Side-chain replacements in a nanobody designed against bacterial glutaredoxin

The target was a bacterial glutaredoxin: MENLILYYKPTCPYCKKVQRFMGKNGIDIEMRNIDENESIKNELIEKGGKNQVPCLLIEGKAMYESSDIIDYLKENLVK

The starting nanobody, numbered sequentially along its chain, was: QLQLQESGPGLVKPSETLSLTCTVSGGSVTARGYLWGWIRQPPGKGLEWIGHIDSSGRTDYEPSLENRVTISVDTSKNQFSLKLSSVTAADTAVYYCARWEEGEVEEHRGQGTLVTVSS

Structure prediction before any mutation:
Amino acid sequence: MENLILYYKPTCPYCKKVQRFMGKNGIDIEMRNIDENESIKNELIEKGGKNQVPCLLIEGKAMYESSDIIDYLKENLVK
Amino acid sequence: QLQLQESGPGLVKPSETLSLTCTVSGGSVTARGYLWGWIRQPPGKGLEWIGHIDSSGRTDYEPSLENRVTISVDTSKNQFSLKLSSVTAADTAVYYCARWEEGEVEEHRGQGTLVTVSS
Repeated sequence: MENLILYYKPTCPYCKKVQRFMGKNGIDIEMRNIDENESIKNELIEKGGKNQVPCLLIEGKAMYESSDIIDYLKENLVK
Repeated sequence: QLQLQESGPGLVKPSETLSLTCTVSGGSVTARGYLWGWIRQPPGKGLEWIGHIDSSGRTDYEPSLENRVTISVDTSKNQFSLKLSSVTAADTAVYYCARWEEGEVEEHRGQGTLVTVSS
């Protein structure tokens, strides 16, 4: 399995869409809440290049946009 | 300038329905590309997403609340609303109306209104 990290914030409906997709499909990947502390937000900006959620880090490469993230998860982690 | 203003009763009795309205100025509730909805902050806790409605009238709700929540739009008044039925003390919170746009990390929020559930 690729090293996957999902950056999110609790009030973000686009993040909720991704999380619900993951729950329905039994996908369990590392989650990081950017509102939990500044170091997580800074990590997102450094690794992803923008302060934007949801962001899926795929082996260190950032993917934004909830629909693209869902498509990636569907194609790669759901069979 | 987009402004969102919550209105509604600040006190609701247990088992009754919490009802709030958000009045939108400086923008239109029918504008494409936005989600309009509600978040809340219970005392001493973090912010919780409740749900939203899009320009097509499609809704999405927090699963733990979805059986009790309705979000709707009144385009003639440029408003959207929250109804949360069968409230208990656990629903006491500051309620914010909000607008989201994908690509924006921060939602636009109203000032918030405290709703207390108490007999």

All structures and binding outcomes described here were predicted by computer, and none was measured.

The first design carried E101D in the nanobody's CDR3 and was predicted to weaken binding. E101 had only grazed the target's Y14, yet with aspartate the binder could no longer be placed reliably on the target. So marginal a contact did not explain the loss, though the shorter side chain may have altered the loop's shape. The starting design was retained.

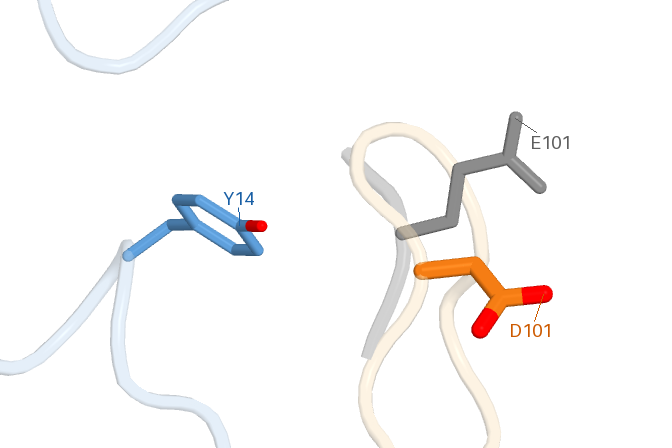
E101D beside target Y14, with the old side chain in gray, the new one in orange and target residues in blue. Throughout, dashed lines are the polar contacts of just the one model drawn; only those that persist from model to model count as bonds in the text.

The next design combined G33E in CDR1 with E101K and E106D in CDR3, and was predicted to strengthen binding. Position 33 made no lasting contact before or after, K101 brushed the target's Y14 as the glutamate had, and D106 preserved the salt bridge to the target's K9. The contacts gave no reason for the gain, and no single replacement could be credited. All three were carried forward.

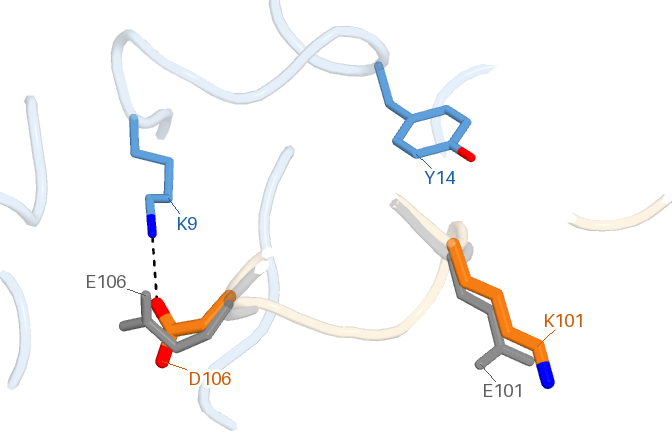
E106D and E101K with target K9 and Y14.

Adding G103R to this design was predicted to destabilize the complex. The glycine had lain at the edge of the target's Q52, whereas the arginine skimmed Y14 and E65 without forming a salt bridge. Next door, the binder's E102 escaped the like charge of E65 but lost its hydrogen bonds to the backbone and side chain of the target's S66. The long arginine probably disturbed its neighbor while offering little in return, and it was dropped.

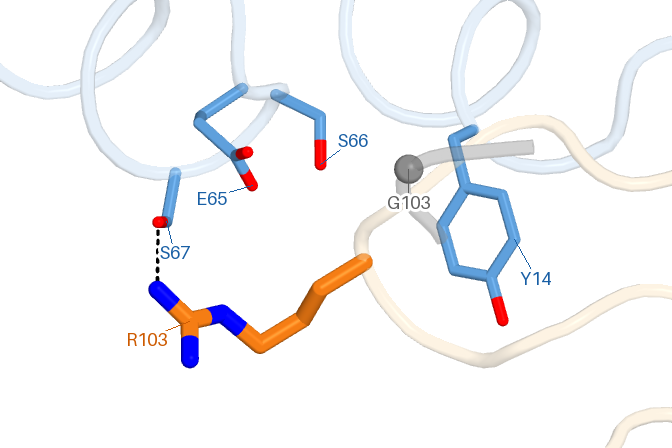
G103R near target Y14, E65 and S66, with the old binder laid onto the new pose.

V105D left predicted binding about where it was. The valine had rested against the target's N51 and Q52 and made a backbone hydrogen bond to K9, while the aspartate kept only the N51 contact. Those lost interactions were apparently dispensable, or were offset by having an acid near the target's lysine. Valine stayed.

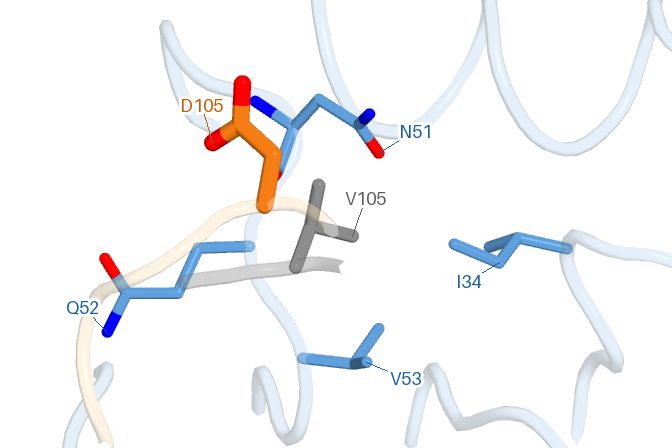
V105D among target I34, N51, Q52 and V53.

Together, W100M, V105S and E107Q were predicted to weaken binding greatly, and no dependable binding geometry emerged. In the best design so far, W100 lay against the target's P13 and hydrogen-bonded to the backbone of T11, while E107 paired with K9 and hydrogen-bonded to T11. Methionine lacks the indole ring and its donor, glutamine lacks the charge, and serine offers N51 and Q52 less surface than valine. Any of these could have contributed, and none was kept.

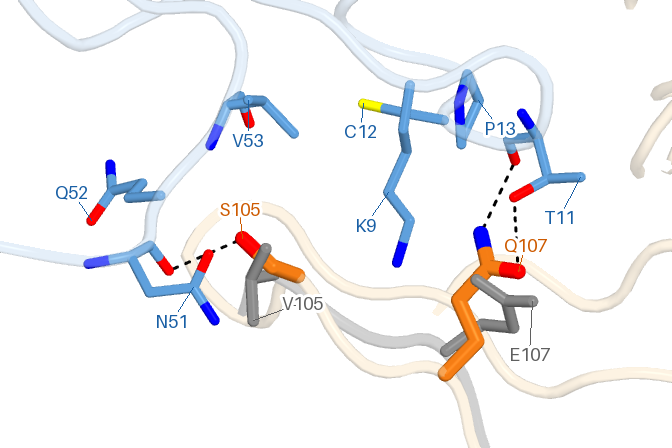
V105S and E107Q with target K9, T11, P13, N51 and Q52.

A design with E33L, L35V and E102D was predicted to destabilize the complex. Position 33 still had no steady partner. L35 had covered the target's P13 and Y14, but valine only just reached Y14. D102 kept the backbone hydrogen bond and packing with Y14, yet lost the bonds to the target's S66 while remaining near the negative E65. Shortening either side chain plausibly cost useful contact, and the set was discarded.

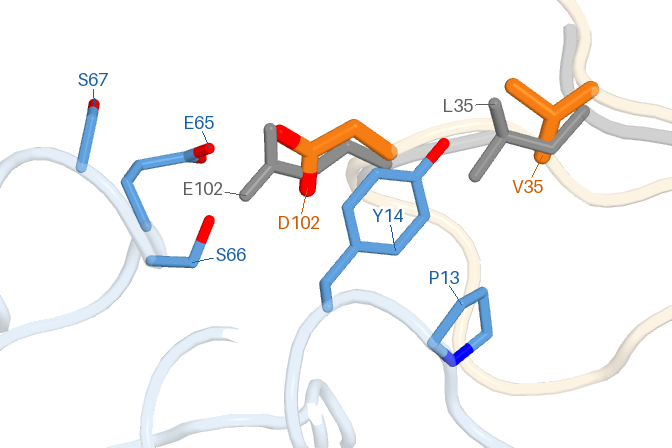
E102D and L35V with target P13, Y14, E65 and S66.

For D60Y, E102K and E107H together, the prediction was weaker binding, with the nanobody's placement left uncertain. These replacements removed the acids that had engaged the target's R20 (from D60), S66 (from E102), and K9 and T11 (from E107). A lysine near the target's E65 might have looked attractive on charge alone, but its own effect could not be separated here. The best design so far stood.

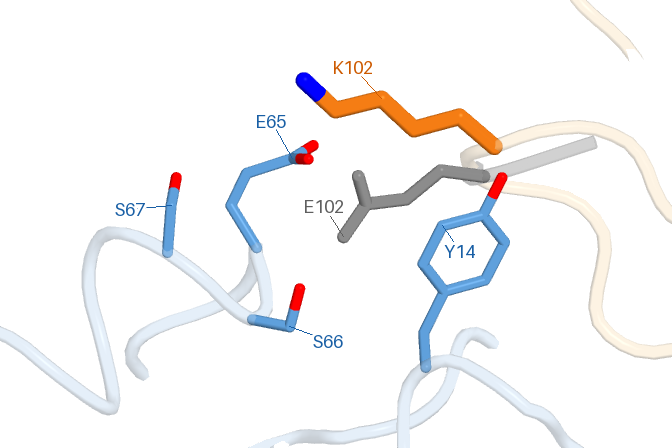
E102K near target Y14, E65 and S66.

W100V alone was predicted to destabilize the complex severely, and it too gave no trustworthy arrangement of the partners. A valine side chain cannot donate a hydrogen bond to the backbone of the target's T11, nor offer P13 the flat aromatic face that suits a proline ring. This single replacement showed how heavily the modelled interface depended on the tryptophan, which was retained.

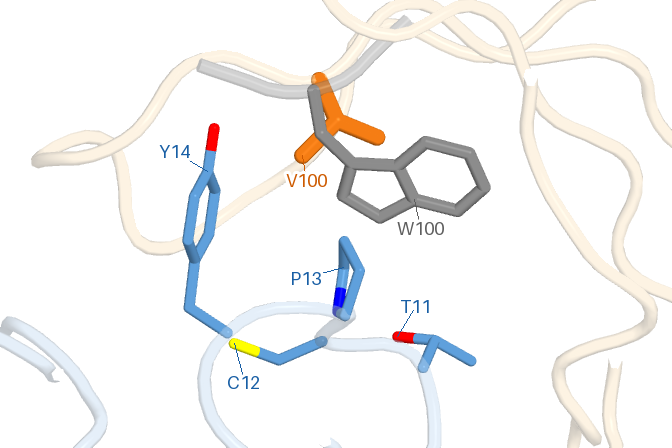
W100V beside target T11, C12, P13 and Y14.

Combining K101E, V105E and D106S made no appreciable difference to predicted binding. Position 101 still brushed the target's Y14, and E105 kept the backbone hydrogen bond to K9 and the contact with N51, though not Q52. S106 gave up its salt bridge to K9, and the binder's E107 also let go of K9 and T11. Either these polar contacts were worth less than they appeared or the new glutamates compensated. The replacements were not adopted.

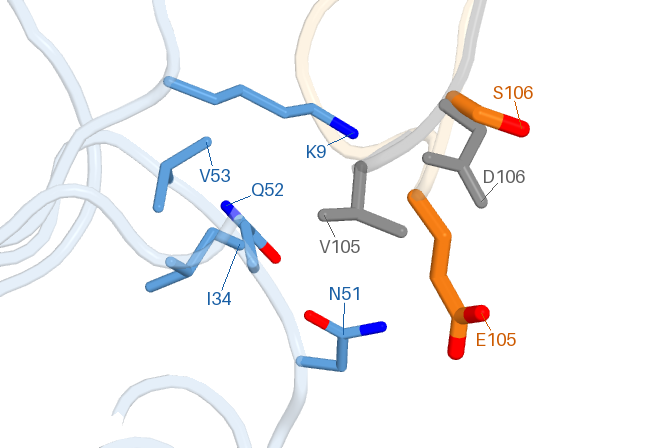
V105E and D106S with target K9, N51 and Q52.

With E102N, the predicted stability of the complex was essentially unchanged. Asparagine held on to the target's Y14 through the same backbone hydrogen bond and packing. It lost the bonds to S66, but turned the like-charge approach to E65 into a hydrogen bond. This looked like an even trade, one that the earlier aspartate had not made. E102 remained.

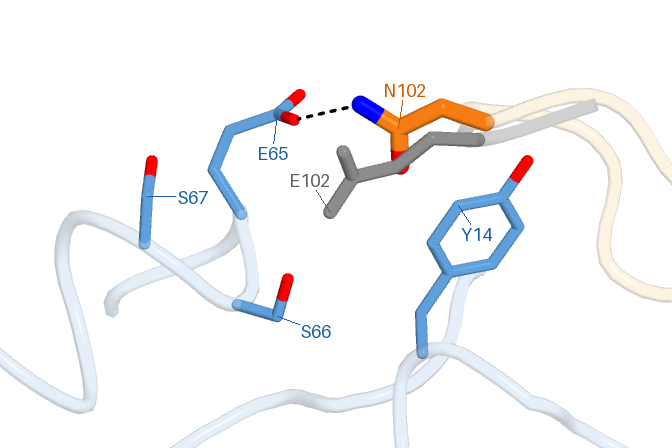
E102N with target Y14, E65 and S66.

In CDR2, D60M was predicted to strengthen binding. The aspartate had formed a salt bridge with the target's R20, whereas methionine lay along K16, K17 and R20 on the same helix. Lysine and arginine have long hydrocarbon stems beneath their charged tips, and covering these with a flexible nonpolar side chain was probably worth more than an ion pair competing with water. This became the best design so far.

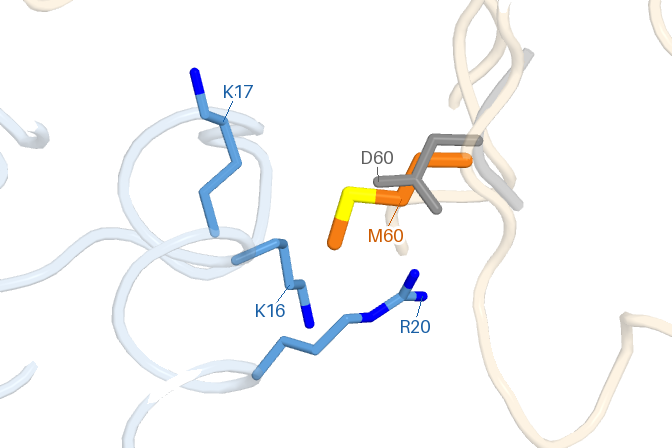
D60M against target K16, K17 and R20.

On that background, V105W was predicted to weaken binding. The tryptophan contacted the target's N51 and reached K41, but lost Q52 and the backbone hydrogen bond to K9. Elsewhere the binder's E107 released K9 and T11, while its W49 gained contact with P13 and its E66 formed a salt bridge with R20. Similar losses around K9 had been tolerated before, so the likelier cause was a broader shift of the binder to fit the bulky ring. Valine was kept.

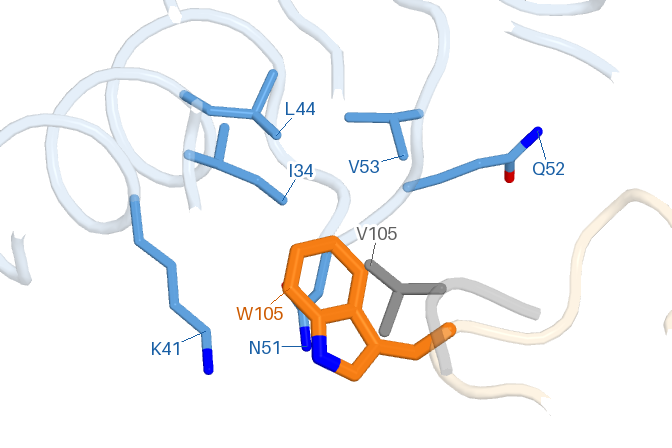
V105W among target I34, K41, N51 and Q52.

The replacement G103T was predicted to stabilize the complex. Threonine kept the glancing contact with the target's Q52 and added one with E65, and the binder's framework W49 settled against P13. These modest changes only partly accounted for the gain. A side chain less bulky than arginine may have steadied the loop without pulling the binder's E102 away from the target's S66. T103 was carried forward.

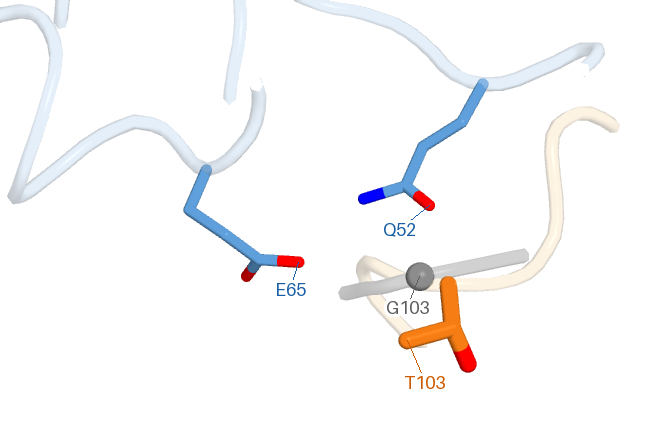
G103T near target Q52 and E65.

The reversion M60D was predicted to weaken binding. It restored the salt bridge with the target's R20 at the expense of methionine's broader contact along K16, K17 and R20. The preference for methionine therefore held with T103 present, and M60 stayed.

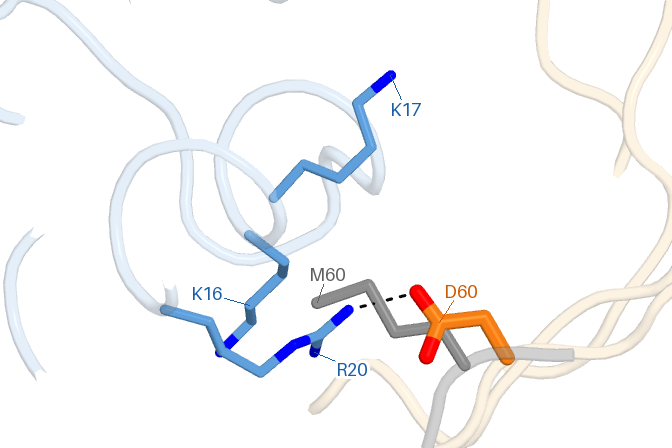
M60D beside target K16, K17 and R20.

T103Q was predicted to bind about as well as the best design so far. Glutamine made a hydrogen bond to the target's E65 in place of threonine's light contacts with Q52 and E65, and the binder's E102 nestled against S66. The new bond brought no clear benefit, suggesting that either neutral polar side chain served here. Threonine was retained.

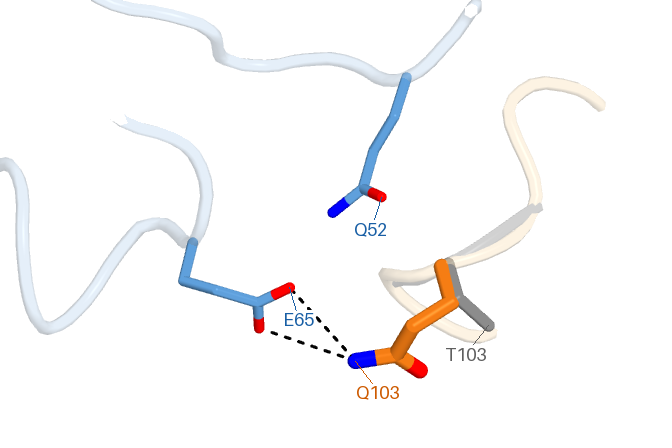
T103Q near target Q52 and E65.

The design with M60E was predicted to destabilize the complex. Like aspartate, glutamate paired with the target's R20 but did not reproduce the packing along K16 and K17. Since glutamate approaches methionine in length, nonpolar character seemed to matter more than reach, and methionine was kept.

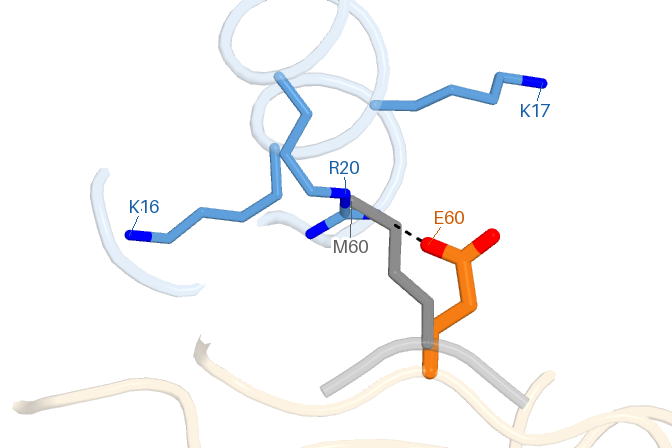
M60E against target K16, K17 and R20.

W100V was then tried with M60 and T103 in place, and was again predicted to weaken binding sharply. This time the modelled complex could be read. Valine touched the target's P13 and Y14, but the hydrogen bond to the T11 backbone was gone. The binder's E102 also lost its backbone hydrogen bond to Y14, and E107 its bond to T11. The tryptophan, which stayed, thus appeared to position much of CDR3 as well as making its own contacts.

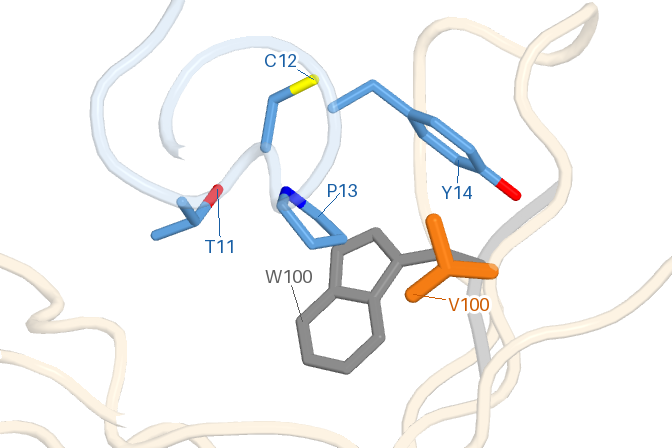
W100V with target T11, C12, P13 and Y14.

A design combining L35Y, E102Q and E107D was predicted to destabilize the complex greatly, leaving no convincing docked structure. Tyrosine may have been too large for leucine's place against the target's P13 and Y14, and aspartate too short to span K9 and T11. Glutamine removed the charge near E65 and S66, although an amide had been tolerated there in E102N. The blame could not be divided among them, and all three were dropped.

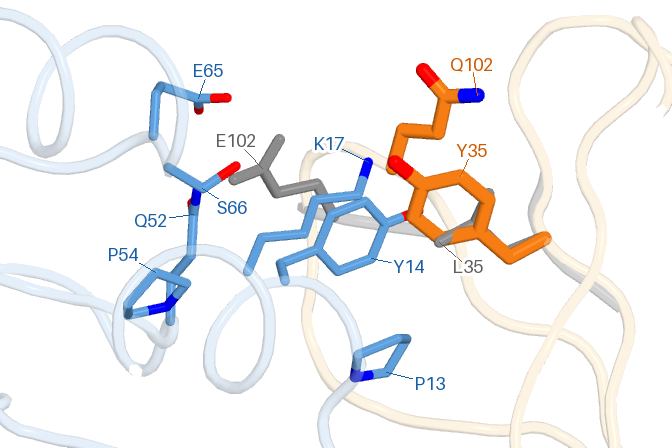
E102Q and L35Y near target P13, Y14, E65 and S66, with the variant laid onto the earlier design's pose.

The best design overall carried G33E, D60M, E101K, G103T and E106D. It had a confidently modelled interface and was predicted to bind much more strongly than the starting nanobody.

Its sequence was: QLQLQESGPGLVKPSETLSLTCTVSGGSVTAREYLWGWIRQPPGKGLEWIGHIDSSGRTMYEPSLENRVTISVDTSKNQFSLKLSSVTAADTAVYYCARWKETEVDEHRGQGTLVTVSS

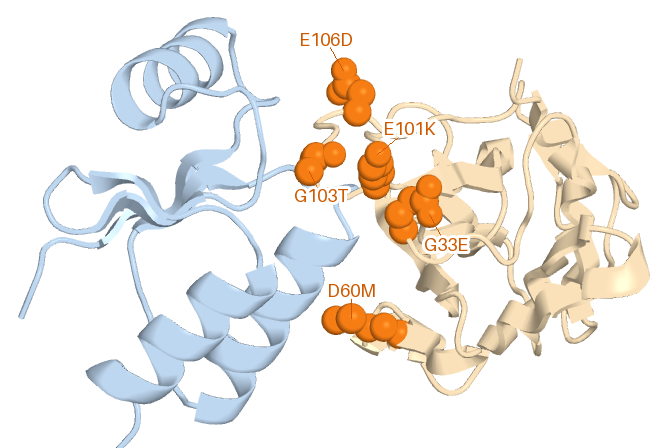
The whole final complex, with the target in pale blue, the binder in pale orange and the side chains that differ from the start as orange spheres.

Taken together, the predictions favored a binder that enclosed the target's T11, P13 and Y14 with nonpolar and aromatic side chains. The clearest requirement was tryptophan at binder position 100, lying on P13 and hydrogen-bonding to the T11 backbone. Around it sat the binder's L35, changed only alongside other residues, and I39, L47, W49 and H52, which were never varied. Over the target's basic helical patch of K16, K17 and R20, methionine at position 60 was favored over either acid, while the binder's untested E62 supplied a salt bridge to K16.

Elsewhere in CDR3, the predictions favored a hydrogen-bonding glutamate or asparagine at 102, near the target's E65 and S66, and a neutral polar threonine or glutamine at 103. Position 105 accepted valine or an acid. The binder's D106 and E107 paired with the target's K9, although one design lost those pairings at no evident cost. The replacements to avoid were a small side chain such as valine at 100, aspartate at 101, arginine at 103, tryptophan at 105 and an acid at 60. Every combination that altered L35 or E107 was also predicted to weaken binding, so both were best left alone, even though neither was tested by itself.